A leucine in one of the target's loops meets the starting binder in two ways, offering a nonpolar side chain to pack against and a stretch of backbone for hydrogen bonding. The target is an ExoP galactose-binding-like domain-containing protein from Alteromonadaceae, and the binder is a helical miniprotein of 87 residues. All structures and binding effects described here are computed rather than measured, and they may be mistaken.

Target sequence: MLYLSAIMRQSKNIVNFLLITSSLAVASISYANNPLTDYIVEGNPVSPWKLGLGNAFSWSEKVENQQGKTKKGNLSVTPTKRNKQGDAINVKWRGKYADSAWFSILTLNGHKVDISSVEDQAALNLEVRVHRYPNSIAKIGMRCNWKNECKSELPLNALIKNLPKDEWSNLTIPLNCFNQDGQFDFKNLTDIFMISTQGKMEFDIAATYLVGLPQGNTGCKKQ

Starting binder sequence: SIVSEFRDAVKNIKDAKALEKEVDKLLKEVAKKSKEERIEIYKEMLEIGKENLKDSALLRVFLIRISSYMSSSGLGSLYRRLLFGSS

Here is the predicted structure of the unmutated complex.
């Protein structure tokens, strides 16, 4: 009886060991990038972050393999080239009407993170190449807690018009510019950006990441 | 050395603002070195930071500061290779 009990215990441990090693192998394959500061790399969102598209005619459309569009095609994402094909995405708002129904949003979301430790020390940076300046109201925002009540939006028009056309450059916004009234919750950030217009706008994105503010730069914080 | 001071800082400093100040101090000293010396020091600092900064808030602060210094000296591609692996 004791001999059979010992054999059965060894067999159970072998099965558990194999299950544990299988789980570890799957977990190690899934990690290629660290999403602490870099959210889009070479035109691809870093897991678990995802690009999404939406407007009044089409909600929560996916961008897969750098491809996606809203139902009637007002907003589209396609692969493009910075140095090699597919290392950036093209984002195009076609803006058939200056109408709130055509107000279309590109989002980067899918996770909840606490970045409050760098709220006053970092900026959101997008490496972009602008093809068409917005011809209507355009906005860039962040959202907390997946709730529109917890969003902060800034005018994008002046920021993007300061960038050269058809040249790679940096769109840089200090994080605390999204929290000038103290109501934005960087402990529960869910949307890295929301970029929208009801008109025409077109640019490429190669990368999205946090970058450090220069020493002494307080961003939008009043001193 | 700069690397030994950084190792002590990441083991002892638990406040994000205090870590930022010490990292900036050390990175200003690194900026005075030759390009070859800067590359080696940045590489060692990234290894030490990734190994010893288990708190994601502290690691994020460090990564933001070192990436800023590396990018301003033309080493942004190296930073991305060291952070994300070879590409």
């Amino acid at each position: 009886m004791l001999y059979l009990s010992a054999i059965m215990r060894q067999s159970k441990n072998i099965v558990n060991f194999l299950l544990i090693t299988s789980s570890l192998a799957v977990a190690s394959i899934s990690y290629a990038n660290n999403p602490l500061t870099d959210y889009i790399v070479e035109g691809n969102p870093v897991s678990p972050w995802k690009l999404g598209l939406g407007n009044a005619f089409s909600w929560s459309e996916k961008v897969e393999n750098q491809q996606g569009k809203t139902k009637k095609g007002n907003l589209s994402v396609t692969p493009t080239k910075r140095n090699k094909q597919g290392d950036a995405i093209n984002v195009k708002w076609r803006g058939k009407y200056a109408d709130s129904a055509w107000f279309s949003i590109l989002t980067l979301n899918g996770h909840k993170v606490d970045i409050s430790s760098v709220e006053d020390q970092a900026a959101l940076n997008l490496e972009v190449r602008v093809h068409r300046y917005p011809n209507s109201i355009a906005k860039i925002g962040m959202r907390c807690n997946w709730k529109n009540e917890c969003k902060s939006e800034l005018p994008l028009n002046a920021l993007i018009k300061n960038l050269p056309k058809d040249e790679w450059s940096n769109l840089t916004i200090p994080l605390n510019c999204f929290n000038q009234d103290g109501q934005f919750d960087f402990k529960n950030l869910t949307d890295i950006f929301m970029i929208s217009t009801q008109g025409k706008m077109e640019f490429d994105i190669a990368a999205t990441y946090l970058v450090g503010l220069p020493q002494g730069n307080t961003g939008c914080k009043k001193q | 050395s700069i690397v030994s001071e950084f190792r002590d800082a990441v083991k002892n400093i638990k406040d994000a603002k205090a870590l930022e100040k010490e990292v900036d101090k050390l990175l200003k000293e690194v900026a005075k070195k030759s390009k070859e010396e800067r590359i080696e020091i940045y590489k060692e600092m990234l290894e030490i930071g990734k190994e010893n900064l288990k708190d994601s808030a502290l690691l994020r602060v460090f990564l933001i500061r070192i990436s800023s210094y590396m990018s301003s000296s033309g080493l942004g591609s190296l930073y991305r290779r060291l952070l994300f692996g070879s590409s």

That leucine is the target's Leu36. From helix 4 of the binder, Leu59 and Leu63 rest against it, while Arg60 hydrogen-bonds to its backbone and to that of the target's Asp114. Further along the helix, Ile64 lies among the target's Thr37, Val118, Ala122 and Leu210, and Arg65 bonds to the target's backbone at Leu213. Each variant is made from, and compared with, the best design so far, called the template.

The first variant carries K17L, in binder helix 2, and computed binding goes down sharply. Lys17 has no stable contact with the target, yet with leucine there the binder cannot be placed with confidence. The contacts do not explain this loss.

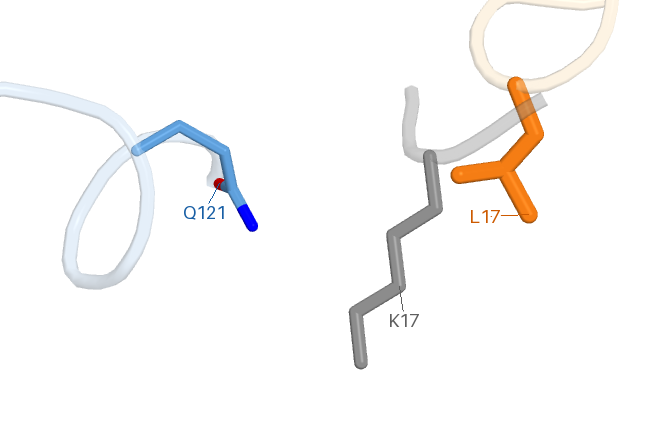
K17L is shown with the target's Gln121, with the old side chain in gray, the new one in orange and the target residue in blue. In every panel, a dashed line is a polar contact in that particular model; the text counts only contacts that most of the models share.

R80D, in helix 5, also sends computed binding far down. The binder's Arg80 only grazes the target's Glu127, and the aspartate variant has no reliable pose. Reversing the charge beside an acidic residue plausibly turns a loose attraction into repulsion.

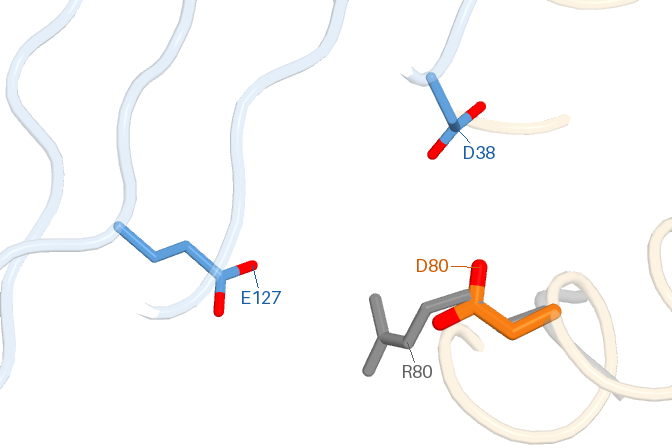
R80D is laid onto the template's pose, beside the target's Asp38 and Glu127.

With A57V, I64N, S68P and L83M together, computed binding goes down steeply. In the template, the binder's Ala57, Ser68 and Leu83 only brush the target, whereas Ile64 is well packed. The variant finds no dependable placement. Asparagine brings a polar amide to a largely nonpolar patch, and proline may disrupt helix 4, but the loss cannot be assigned to any single mutation.

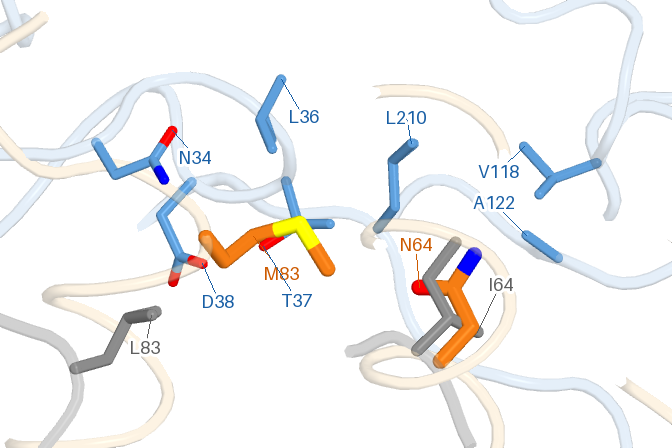
I64N and L83M are laid onto the template's pose, with target residues including Thr37, Asp38, Val118 and Leu210.

The single mutation I64R produces a large drop in computed binding. The binder's isoleucine packs against the target's Thr37, Val118, Ala122 and Leu210, and with arginine no convincing complex emerges. A long, charged side chain is probably costly to bury among residues that offer no opposite charge.

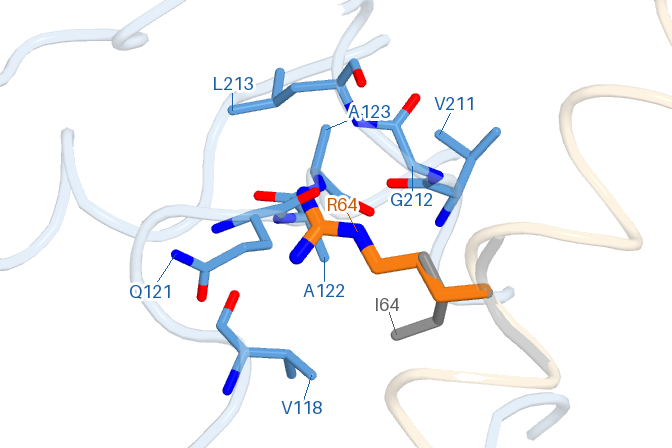
I64R is overlaid on the template's pose near the target's Val118, Gln121, Ala122 and Val211.

When the same position takes I64Y, computed binding again goes far down. The isoleucine's packing gives way to an uncertain pose. Tyrosine has ample nonpolar surface, so the likely difficulty is the bulk of its rigid ring, or a hydroxyl left without a partner.

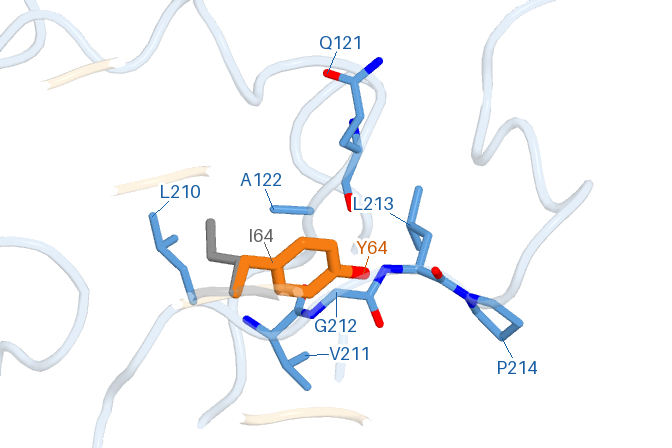
I64Y is overlaid on the template's pose near the target's Gln121, Ala122 and Leu210 through Pro214.

Under L63Q, one residue earlier in helix 4, computed binding goes down. The binder's Leu63 leans on the target's Leu36, whereas glutamine only skims the target's Asn34 and Thr37. The binder shifts, and its Leu59 and Arg60 lose, respectively, their packing and backbone hydrogen bond at Leu36. New hydrogen bonds form, from binder Arg60 to target Ser117 and from binder Ser68 to target Gln215, but apparently do not make up for the loosened hold on the leucine.

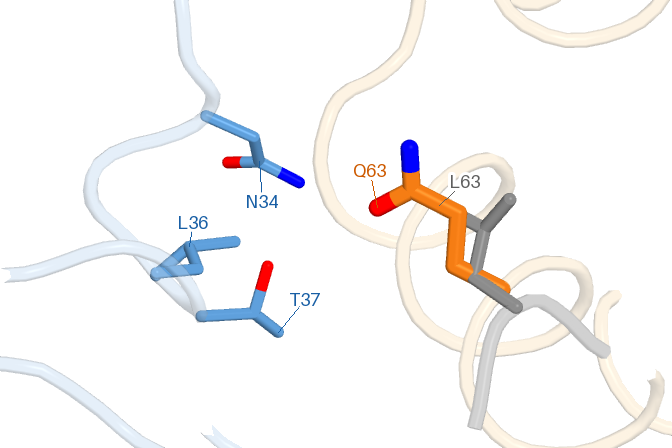
L63Q appears with the target's Asn34, Leu36 and Thr37.

The next variant combines A57L, L63F, I64V and L83I, and its computed binding is far lower. All the replacements are nonpolar, yet the binder no longer has a well-defined position. Phenylalanine adds bulk where the binder's Leu63 meets the target's Leu36, and valine shortens the side chain that reaches the target's Val118 and Leu210. Shape may therefore matter as well as hydrophobicity, although the individual effects are not separated.

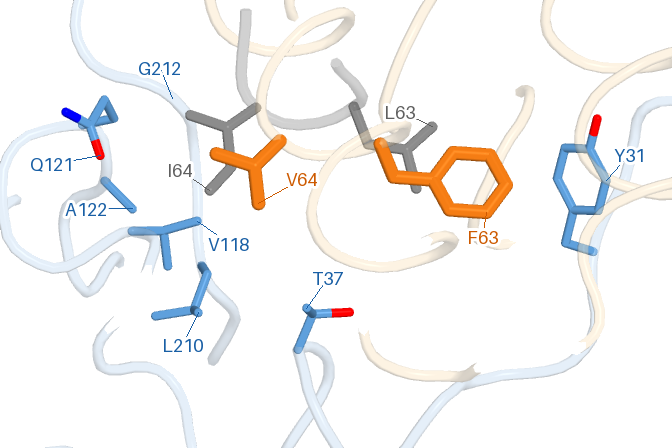
I64V and L63F are drawn with target residues including Tyr31, Thr37, Val118 and Leu210.

K28R, in helix 2, leaves computed binding essentially unchanged. The binder's lysine makes only glancing contact with the target's Gln215, and arginine forms a hydrogen bond to it. Such a bond may be worth little if it merely replaces bonds to water. The mutation is not kept.

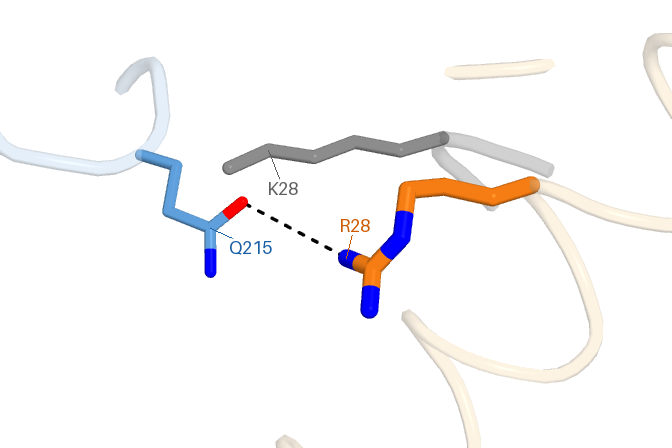
K28R is shown beside the target's Gln215.

With I64L, computed binding goes down. Leucine keeps the packing against the target's Thr37, Val118 and Leu210, and exchanges Ala122 for Val211. The loss is milder than with arginine or tyrosine, as suits a side chain of the same size and character, but it suggests that isoleucine's branching fits this patch better. The starting design remains the template.

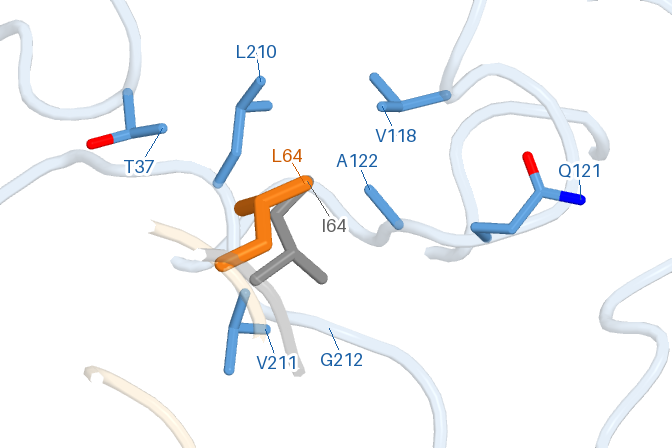
I64L sits among target residues including Thr37, Val118, Ala122, Leu210 and Val211.

The variant A16L alters helix 2, and computed binding goes up. Alanine and leucine alike only brush the target's Ser117, so the local contact offers no explanation. The differences lie elsewhere: the binder's Ser68 gains a hydrogen bond to the target's Gln215 and its Ser72 packs against that residue, while its Phe84 leaves the target's Val41. The benefit may thus be indirect. This variant becomes the template.

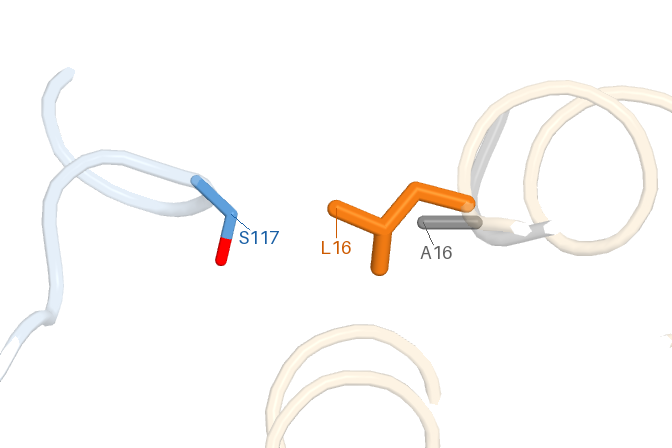
A16L is shown near the target's Ser117, with the old binder laid onto the new pose.

Introducing L59M, R60G, R80F and S86A together takes computed binding down a long way. In the template, the binder's Arg60 bonds to the target's backbone at Leu36 and Asp114 and lies against Ile115 and Val118. Glycine keeps none of this. At binder position 80, phenylalanine still touches the target's Glu127 and Tyr209 but cannot form the salt bridge that arginine now makes with Glu127. The binder moves, with Met59 meeting the target's Tyr31 in place of Leu36, helix 3 reaching the target's Ile29 and Ser30, and Ala86 scarcely engaged. The lost polar contacts are plausible causes, though no mutation is isolated.

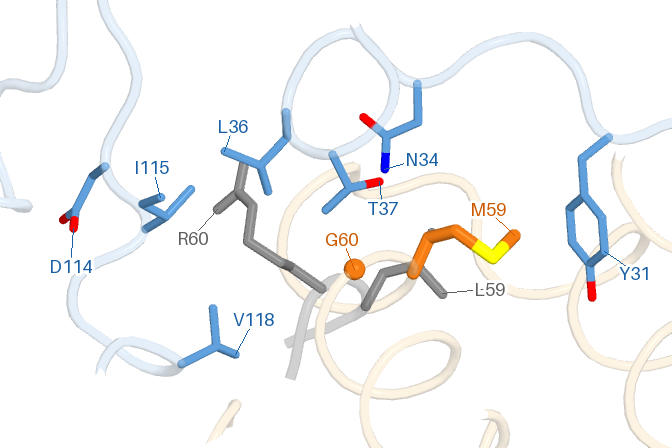
R60G and L59M appear with target residues including Tyr31, Leu36, Asp114 and Val118.

For A31E, in helix 2, computed binding goes down. Neither side chain has a lasting contact with the target, but the pose changes. The binder's Ile64 loses the target's Val211, and its Ser68 and Ser72 let go of the target's Gln215. These losses may account for the decline, though why glutamate causes them is unclear.

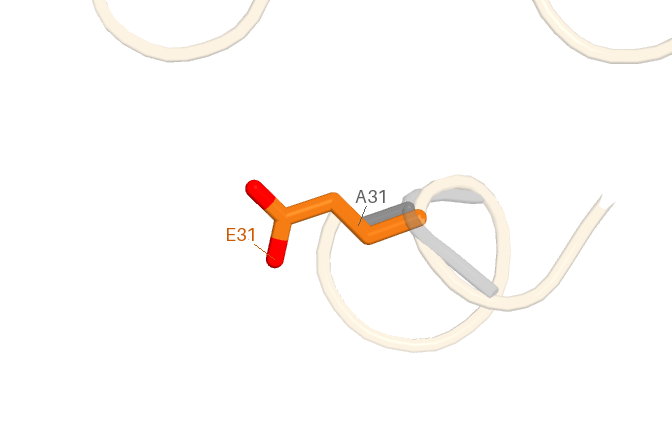
A31E is shown with the old binder laid onto the new pose and no target residue close enough to draw.

L53I changes the loop before helix 4, and computed binding goes up. Neither leucine nor isoleucine holds a steady contact with the target. The binder nevertheless resettles, so that its Ile64 packs against the target's Thr37 and its Ser71 hydrogen-bonds to the target's backbone at Gly212. A side chain branched closer to the backbone may alter the loop and thereby the seating of the helix. L53I joins A16L in the template.

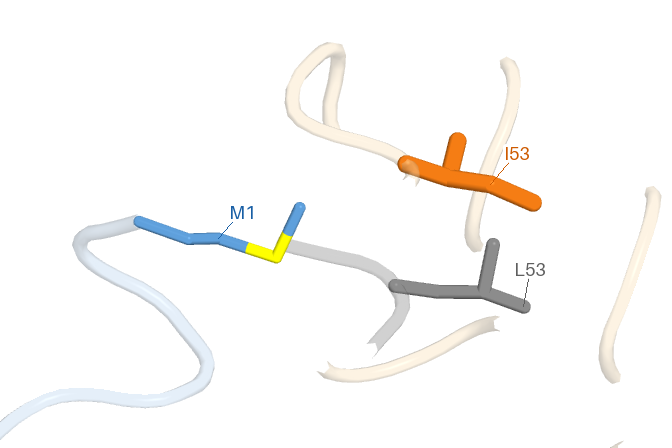
L53I is drawn with the target's Met1.

On mutating helix 4 with S68A, computed binding goes down sharply. The binder's Ser68 fits against the target's Gly212 and hydrogen-bonds both to the backbone of Leu213 and to Gln215. Alanine preserves the packing but, lacking the hydroxyl, makes neither bond. As the pose shifts, the binder's Ser71 also loses the target's Gly212 and Pro214, and its Ser72 loses a bond to the Gln215 backbone, although Phe84 regains the target's Val41. One small hydroxyl thus appears to hold this end of the helix against the target loop.

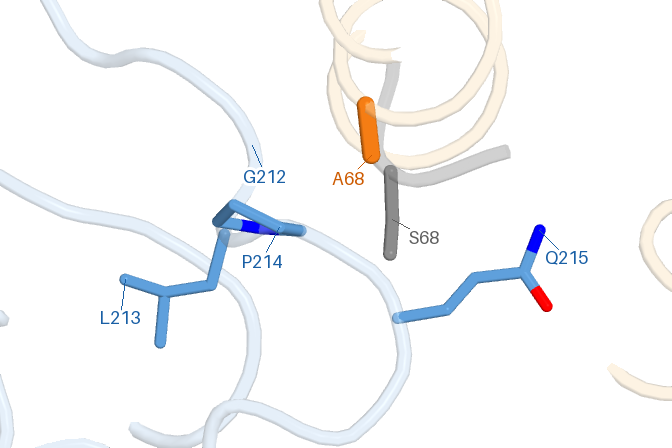
S68A is shown with the target's Gly212, Leu213, Pro214 and Gln215.

A variant bearing K11E, E47R, R60Q and S71I sees computed binding go up. Like arginine, the binder's Gln60 bonds to the target's Leu36 backbone and touches Val118. It gives up the target's Asp114 and Ile115, but packs against Leu36 and hydrogen-bonds to Thr37. The binder's Ile71 forfeits serine's bond to the target's Gly212 while staying on Pro214, whose nonpolar ring should suit it. Binder positions 11 and 47 have no stable target contact before or after.

In the shifted pose, the binder's Lys50 meets the target's Tyr31 and its Ser56 bonds to the target's Asn34. Meanwhile its Leu59 parts from the target's Leu36, its Ile64 from Thr37, and its Arg80 from a salt bridge with Asp38. The gain belongs to the mutations as a set, and all four are carried forward.

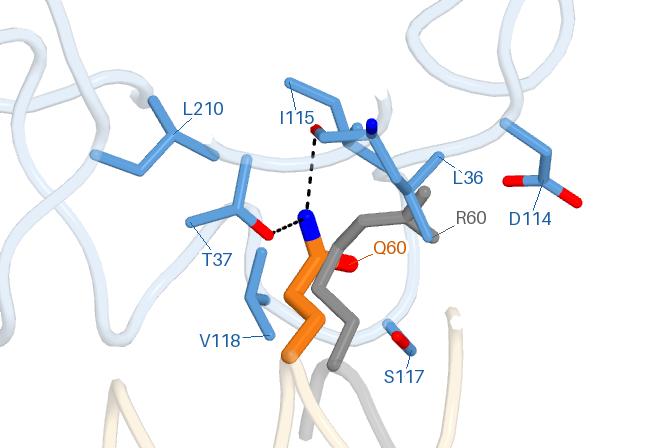
R60Q appears with target residues including Leu36, Thr37, Asp114 and Val118.

L16A restores the original alanine in helix 2, and computed binding stays about level. In this template neither residue keeps contact with the target. The earlier advantage of leucine therefore seems to depend on the surrounding sequence or pose. The template retains Leu16.

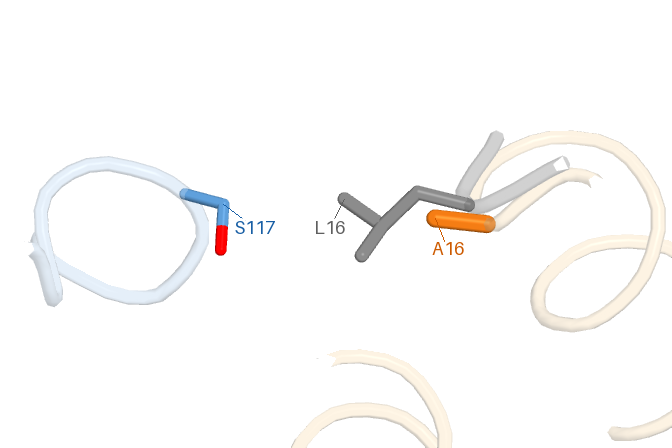
L16A is shown with the target's Ser117.

The best design overall carries K11E, A16L, E47R, L53I, R60Q and S71I. Its computed binding is far above that of the starting design, and its interface is predicted with confidence.

Final binder sequence: SIVSEFRDAVENIKDLKALEKEVDKLLKEVAKKSKEERIEIYKEMLRIGKENIKDSALLQVFLIRISSYMISSGLGSLYRRLLFGSS

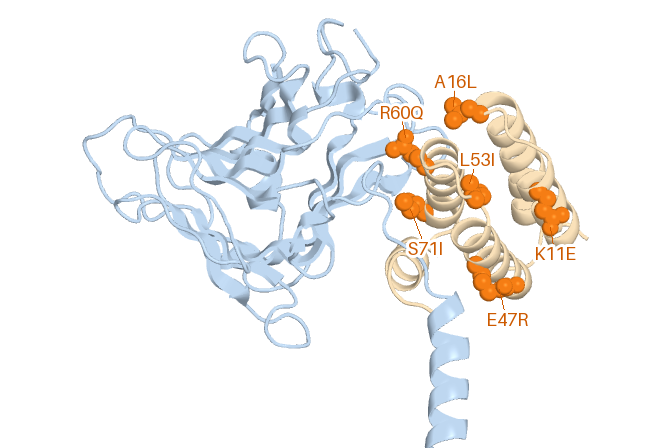
The final complex is shown with the target in pale blue, the binder in pale orange and the side chains that differ from the start as orange spheres.

The predictions favor a binder whose helix 4 carries the interface, with a nonpolar center flanked by hydrogen bonds. At the center, binder position 64 faces the target's Val118, Ala122 and Leu210 and does best with isoleucine among the residues tried. Even leucine lowers computed binding, and arginine or tyrosine lowers it greatly. Toward the target's Asn34 to Thr37 loop, leucine is preferred to glutamine at binder position 63, and the favored designs have a side chain at position 60 that can bond to the target's Leu36 backbone, either arginine or, with its accompanying mutations, glutamine. Toward the target's Gly212 to Gln215 stretch, the predictions strongly favor serine over alanine at binder position 68, supported in the best design by Ser67, Ile71 and Ser72.

Outside that helix, they favor keeping the binder's Arg80 and avoiding a negative charge there, near the target's Asp38 and Glu127. Combinations that put proline or glycine into helix 4 fare poorly, as does the one that resizes several nonpolar side chains at once. Binder positions with no steady contact also deserve care, since Lys17, Ala31 and Ile53 each give higher computed binding than the alternative tried.